The target is a YCII-related domain-containing protein from Actinomycetes.

Target sequence: MATFAVTYTYSDATTAGRDEHRPRHVEFLKSVFEEGLLVKSGPFGPEEAPGALLIIKGENKVEVETLMNRDPFHQNNLIDQREIRQWNIFFGADQN

Starting nanobody, numbered sequentially along the chain: QVQLVESGGGLVQPGGSLRLSCVASGFTSNFYQMNWFRQAPGKEREFVAGVLIFFGLEYYADSVKGRFTVSRDDAKNTVYLQMNSLKPEDTGVYYCKRSSRRTNDSLWGQGTQVTVSS

Co-folded model of the target and the binder:
């Protein structure tokens, strides 16, 4: 098992769309959390460029990409840029 | 205890097909995934294909997309790997692996040999 850092970058053009789809987006993340695959997630703070960080567990990047493609934000083209990178935890590995 | 047993391997000519089975016993939760790996002589195990059971999502390594298909029969606690258009590069020992992050379980089967040779 590996850990992946998933980052979303949003544009202001998709703010209304994200507000519209947020309930389904939250339900998706809740199911990923309940399956034990979402460790932590949240939006970046208000002084940062709009976006989010999600810490996801998976066997490999293909699995994580396939799972995250089911995010309603992705399915409705509401994410300007998505990056999925394996994250090798040096400190804090057993705290979840 | 949970056990995984692979079967269906064998010798096949290039372009041929095989269907592998991974039978699981002792599953008490629908919070699991199952992945197929393979290991060629002198190489490390590599991911081939898998399924996230709860989400019903299948995924494949680029090297097998369009040729291999994962399927399952939940009544038999079995996951299948249908391998079509086999190439010599597909030769190796094929393993199934079950993982659940909620229970921290990770279990490997003992493997089944697949040999693609003319």
């Amino acid at each position: 098992m590996a850990t992946f850092a998933v980052t979303y970058t949003y544009s202001d053009a998709t703010t209304a769309g994200r507000d519209e789809h947020r309930p389904r987006h939250v339900e998706f993340l809740k199911s990923v959390f309940e399956e034990g695959l979402l460790v932590k997630s949240g939006p970046f703070g208000p002084e940062e460029a709009p976006g989010a960080l999600l810490i996801i567990k998976g066997e490999n990047k293909v699995e994580v990409e396939t799972l995250m493609n089911r995010d309603p934000f992705h399915q409705n083209n509401l994410i300007d840029q998505r990056e999925i990178r394996q994250w090798n935890i040096f400190f804090g590995a057993d705290q979840n | 205890q949970v056990q995984l047993v692979e079967s269906g391997g064998g010798l096949v000519q290039p372009g041929g097909s095989l269907r592998l089975s991974c039978v699981a016993s002792g599953f008490t939760s629908n919070f699991y995934q199952m992945n197929w790996f393979r290991q060629a002589p002198g190489k490390e195990r590599e991911f081939v294909a898998g399924v996230l059971i709860f989400f019903g999502l299948e995924y494949y390594a680029d090297s097998v997309k369009g040729r291999f298909t994962v399927s399952r029969d939940d009544a038999k606690n079995t996951v299948y790997l249908q391998m079509n258009s086999l190439k010599p590069e597909d030769t190796g020992v094929y393993y199934c692996k079950r993982s659940s992050r909620r229970t921290n379980d990770s279990l490997w089967g003992q493997g089944t040999q697949v040999t693609v040779s003319s």

Nothing here is measured in the lab; every structure and every effect is a computed prediction.

The first candidate carries R102E in the binder's CDR3, where the arginine hydrogen-bonds to the backbone of target E34. Predicted binding is essentially unchanged. The glutamate makes no lasting contact, which suggests the hydrogen bond is dispensable. The starting design remains the parent sequence.

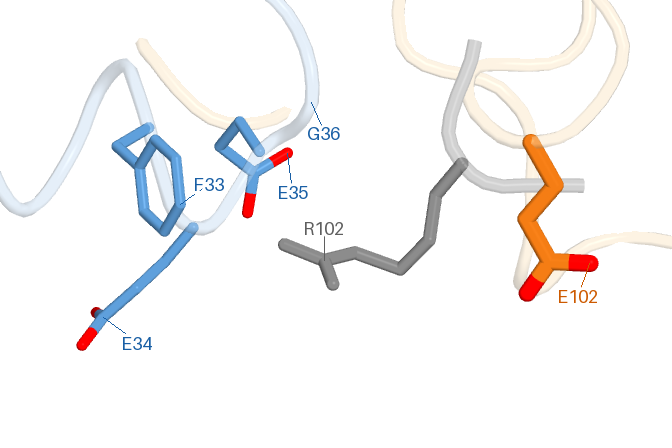
R102E near target F33, E34, E35 and G36, with the old side chain gray, the new one orange and target residues blue. Each close-up shows one of several predicted models, with close polar atoms joined by dashes; the text follows the consensus of the predictions, so the two can differ.

F54Y+Y59L+R101Q alters three contacts: F54 lies against target E35, Y59 against target V62, E63 and T66, and R101 against target M1 and L37. Predicted binding is sharply reduced. The complex has no reliable arrangement, and this candidate alone cannot show which substitution is responsible.

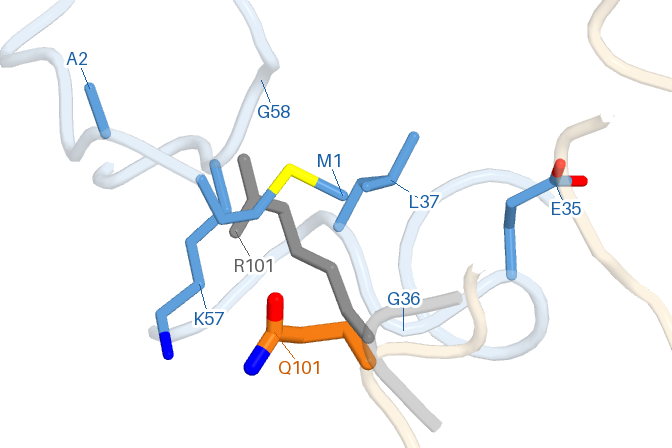
R101Q with target M1, E35, L37 and K57 among the surrounding residues.

Y59S shortens the CDR2 tyrosine that covers V62, E63 and T66 on a target helix. The result is greatly reduced predicted binding, with no dependable placement of the binder. Serine keeps a hydroxyl but probably cannot replace the ring's broad packing surface.

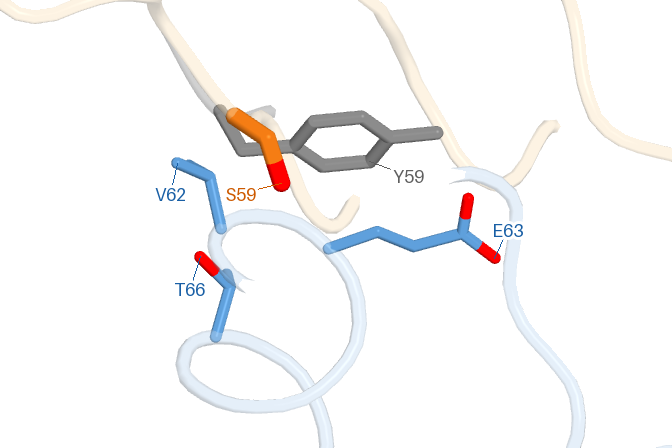
Y59S laid onto the parent's pose, beside target V62, E63 and T66.

F54G removes the CDR2 ring resting on target E35. This leaves predicted binding about the same, and the parent sequence stays. Glycine only grazes E35, while binder L52 trades target L67 for L37 and binder R101 gains a hydrogen bond to the E35 backbone. Either the ring contributes little or these shifts compensate.

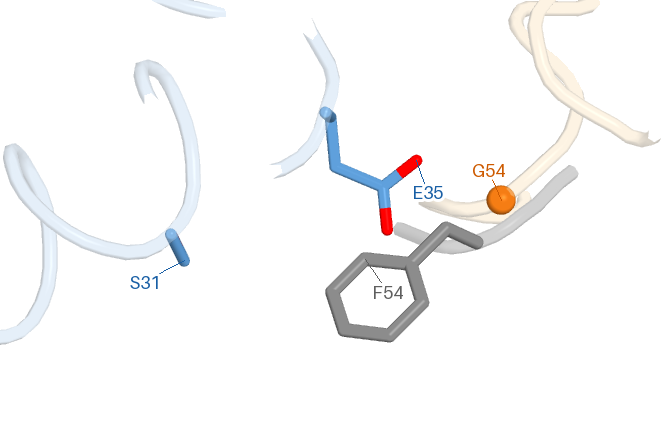
F54G beside target S31 and E35.

Next door, F55V replaces a ring that contacts target S31, V32, E35 and L67. Predicted binding is strongly reduced, and no convincing complex forms. Valine, short and branched close to the backbone, may lack the reach to fill this partly hydrophobic site.

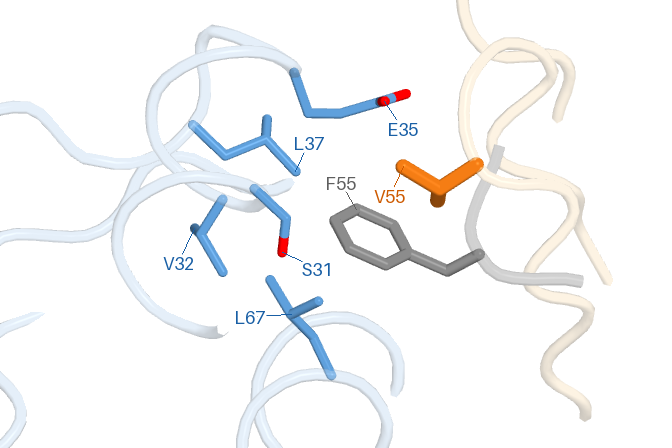
F55V among target S31, V32, E35, L37 and L67.

R101D reverses the charge of the CDR3 residue lying along target M1 and L37. Here predicted binding is heavily reduced, leaving the binder's position uncertain. Aspartate lacks arginine's long aliphatic stem, and its charge may be repelled by nearby target E35 and E59.

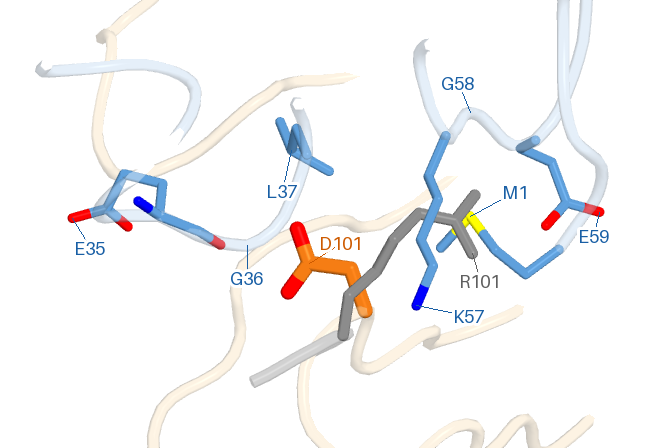
R101D near target M1, E35, L37 and E59.

Y32L changes a CDR1 tyrosine with no persistent target contact. Predicted binding is improved, and this candidate becomes the parent sequence. Leucine packs against target M1, E35 and L37, apparently fitting a largely nonpolar patch that tyrosine leaves unused. Binder N35 also gains contact with target E59, while binder S99 loses its hydrogen bond to that residue.

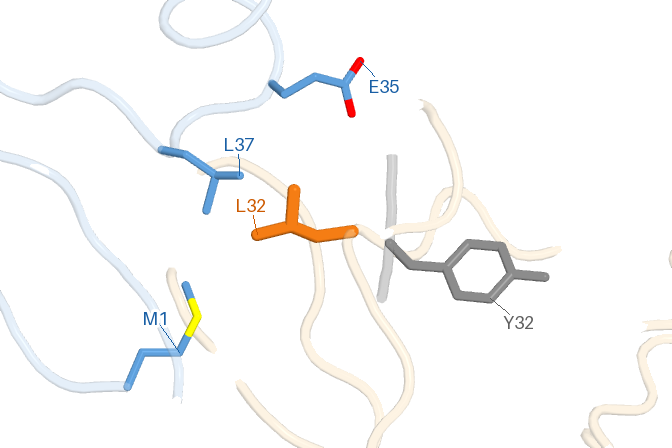
Y32L beside target M1, E35 and L37.

In N35L+Y59N+S99A, the original binder N35 touches target E59, and S99 brushes target M1. Y59 covers its usual helical patch and, in this parent, hydrogen-bonds to target E63. The combination leaves predicted binding much reduced, without a trustworthy pose. Losing the tyrosine could be enough, judging from Y59S, but the three effects are not separated.

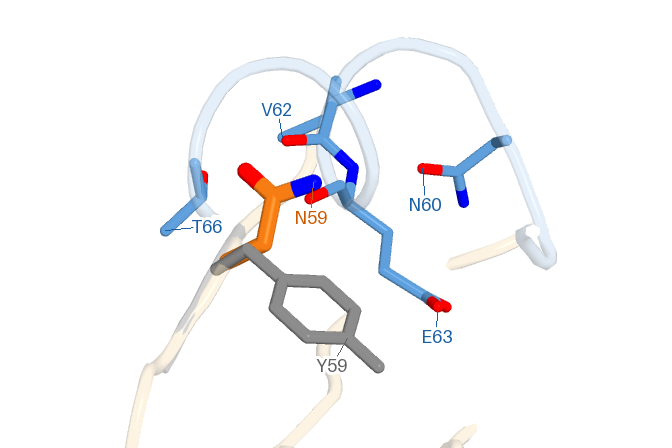
Y59N laid onto the parent's pose, near target N60, V62, E63 and T66.

F54R+F55L+L57V reworks CDR2, where F54 touches target E35, F55 touches target S31, V32, E35 and L67, and L57 touches target T66, L67 and R70. With improved predicted binding, it is the new parent sequence. R54 forms a salt bridge with E35, L55 packs on E35, and V57 keeps the leucine's partners. The backbones of binder L55 and G56 both hydrogen-bond to target R70. Binder L52 exchanges target E63 for L37, and Y59 loses its hydrogen bond to E63. The charge pair and backbone bonds plausibly help, though this candidate cannot apportion the gain.

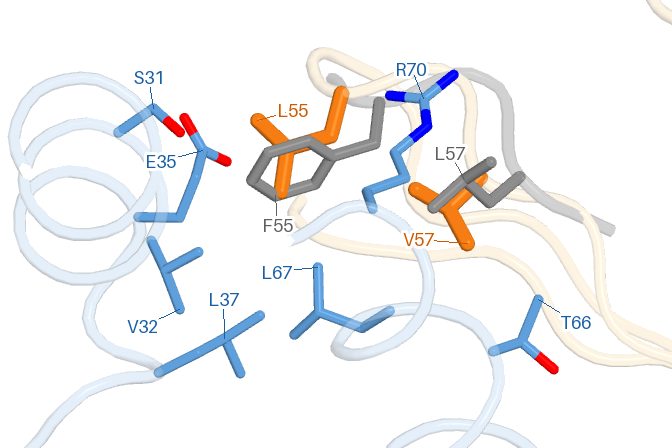
F55L and L57V with target S31, V32, E35, L37, T66, L67 and R70.

L55Y puts a ring in place of the leucine that packs on target E35 and bonds through its backbone to target R70. Predicted binding is markedly reduced, and the docking becomes unreliable. Phenylalanine is accommodated here in earlier parents, so the trouble may be the added hydroxyl or a poorer fit for rings in the reworked loop.

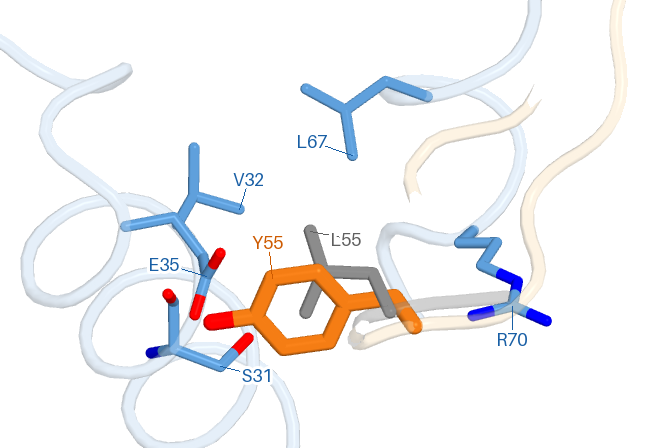
L55Y laid onto the parent's pose, among target S31, V32, E35, L67 and R70.

Y59L, now made alone, exchanges the ring over target V62, E63 and T66 for an aliphatic side chain. Predicted binding is severely reduced, with no well-defined complex. Hydrophobicity alone seems insufficient; taken with Y59S, this points to a need for tyrosine's size and flat shape.

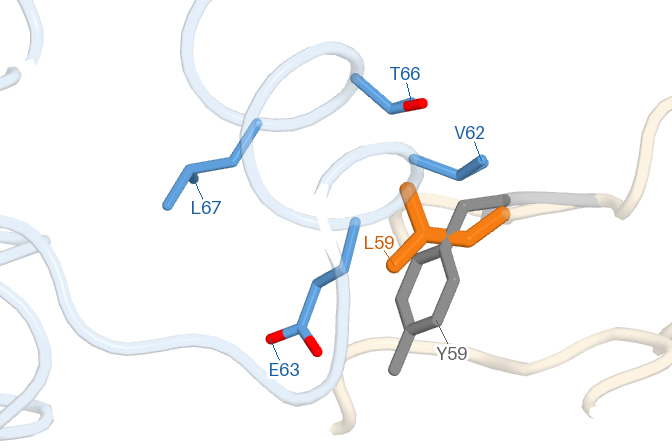
Y59L laid onto the parent's pose, beside target V62, E63, T66 and L67.

L52F enlarges the CDR2 residue that meets target L37 and L67. Predicted binding is reduced by a wide margin, and the binder has no credible placement. The space by these two leucines is probably too tight for a rigid ring.

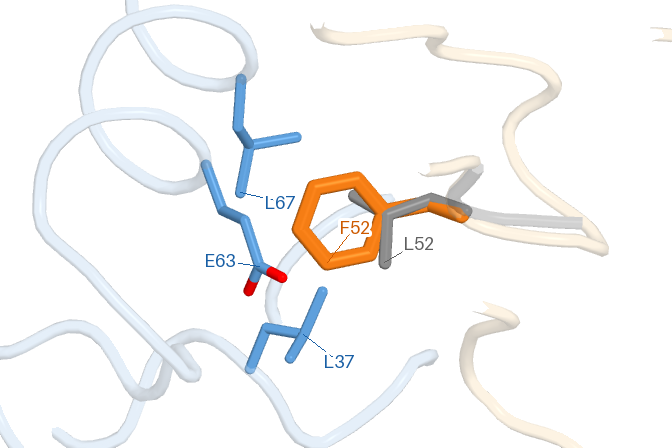
L52F near target L37, E63 and L67.

Q33S trims a CDR1 glutamine that only skims target M1, E59 and E63. Predicted binding is effectively unchanged, so the substitution is not kept. Serine has no steady partner, while binder L52 regains contact with target E63 and Y59 its hydrogen bond to it. The glutamine appears to add little.

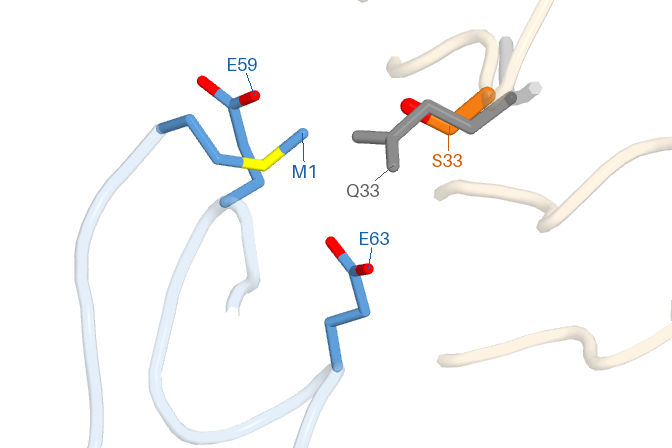
Q33S near target M1, E59 and E63.

L32Y restores the starting residue in place of the leucine now touching target M1 and L37. The reversal gives reduced predicted binding. Tyrosine again makes no lasting contact, and binder R101 moves onto M1 and L37 instead. Leucine's advantage in two different backgrounds suggests that its own packing matters.

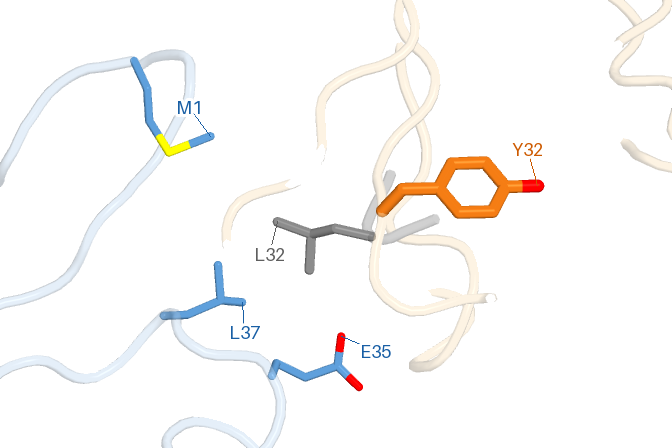
L32Y beside target M1, E35 and L37.

E58L replaces a CDR2 glutamate that has only marginal contact with target T66. Predicted binding is greatly reduced. Leucine touches T66 just as lightly, so the contacts do not explain the loss.

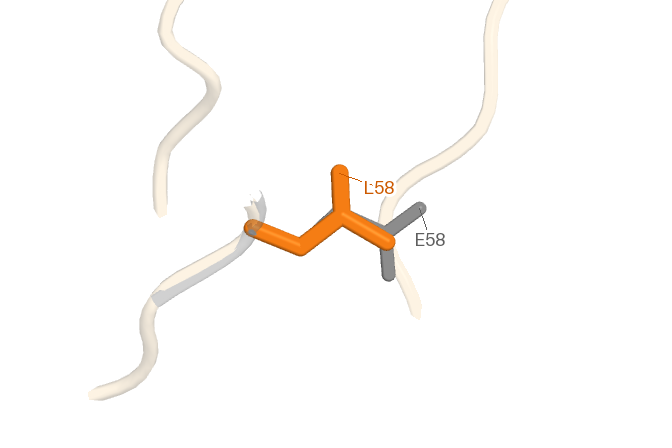
E58L, with no target residue close enough to be drawn.

R54Y swaps out the arginine that packs on target E35 and forms a salt bridge with it. Predicted binding is reduced. Tyrosine keeps the packing but cannot pair charges, and a new hydrogen bond from binder R101 to the target E34 backbone does not make up the difference. Together with the neutral F54G result, this suggests that charge is more useful here than bulk.

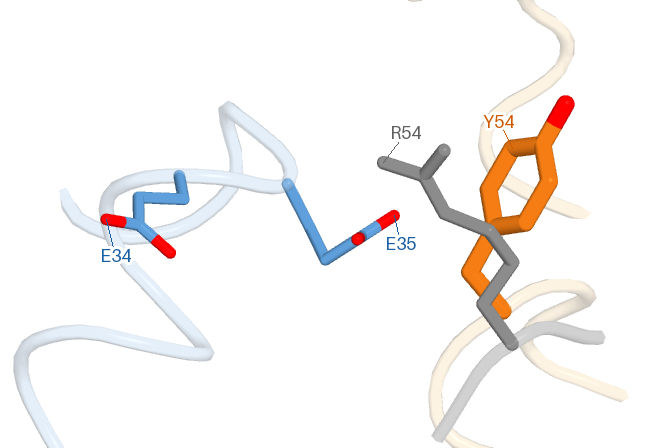
R54Y beside target E34 and E35.

Q33R places a long, positive side chain where glutamine lightly contacts target M1, E59 and E63. Predicted binding is improved, making this the parent sequence. R33 packs on E59 and forms salt bridges with both E59 and E63, likely supplying the reach and charge that glutamine and serine lack. Binder L52 and Y59 recover their packing and hydrogen bond to E63, but they also do so in Q33S, without benefit. Binder framework residues F37 and F47 lose contact with target E59 and N60, respectively.

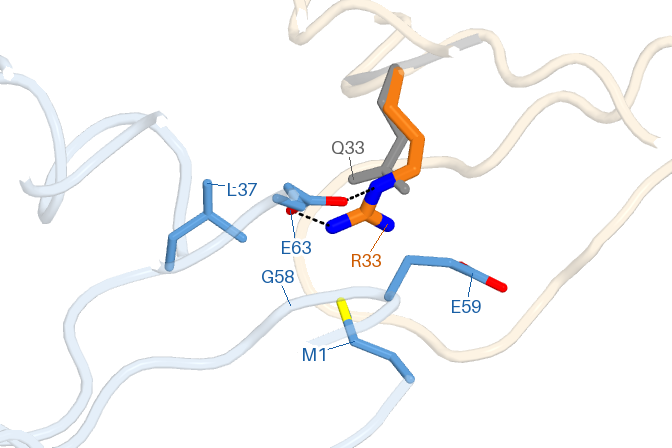
Q33R among target M1, L37, G58, E59 and E63.

G56N+E58A+D105E involves a glycine whose backbone bonds to target R70, a glutamate grazing target T66, and a CDR3 aspartate with no steady partner. Overall, predicted binding is about unchanged, and the parent sequence is retained. N56 only brushes R70, A58 still grazes T66, and E105 makes no lasting contact. Unless the effects cancel, neither the G56 hydrogen bond nor the charge of E58 is essential, so the E58L result may reflect something about leucine itself.

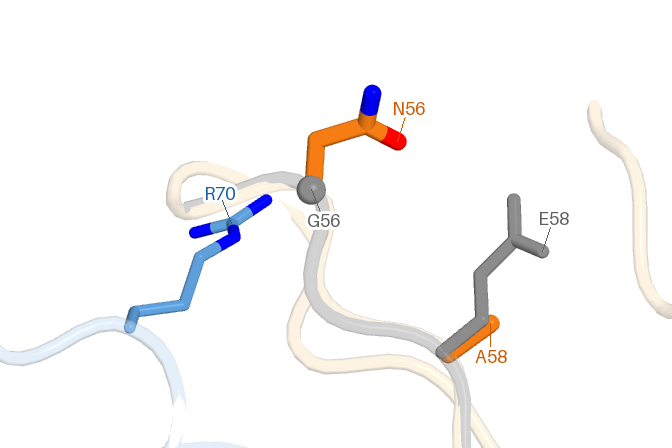
G56N and E58A, shown with target R70.

The best design carries Y32L+Q33R+F54R+F55L+L57V. Its modelled interface is confident, and its predicted binding is greatly improved over the starting design.

Final sequence: QVQLVESGGGLVQPGGSLRLSCVASGFTSNFLRMNWFRQAPGKEREFVAGVLIRLGVEYYADSVKGRFTVSRDDAKNTVYLQMNSLKPEDTGVYYCKRSSRRTNDSLWGQGTQVTVSS

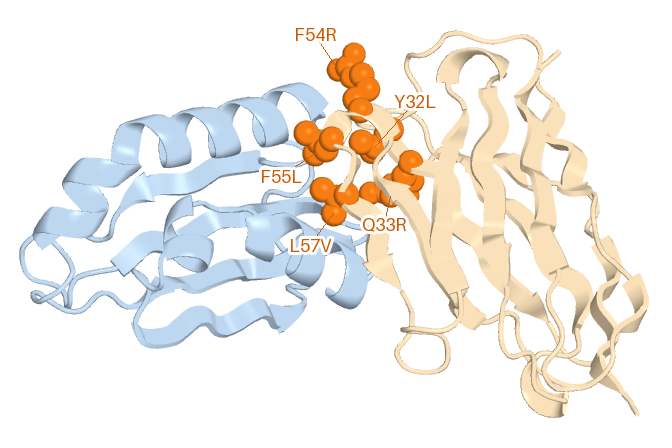
The final complex, with the target pale blue, the binder pale orange and side chains that differ from the start as orange spheres.

The predictions favor a binder that meets this target's glutamates with positive charge and its nonpolar patches with closely fitted side chains. Binder R33 pairs with target E59 and E63, joined by K97 at E59, while binder R54 and R101 pair with target E35. Leucine suits binder position 32, against target L37, and position 52, against target L37 and L67. Binder Y59 is the favored cover for target V62, E63 and T66. Binder L55 and V57, introduced together with R54, pack along the target's helices, and the CDR2 backbone bonds to target R70. Binder position 55 also accommodates phenylalanine in the original loop.

The predictions argue against shrinking binder Y59 and against phenylalanine at 52, valine or tyrosine at 55, aspartate at 101 and leucine at 58. Tyrosine at 32 or 54 carries a smaller predicted cost. Binder R102 and D105 appear to matter little for the substitutions tried.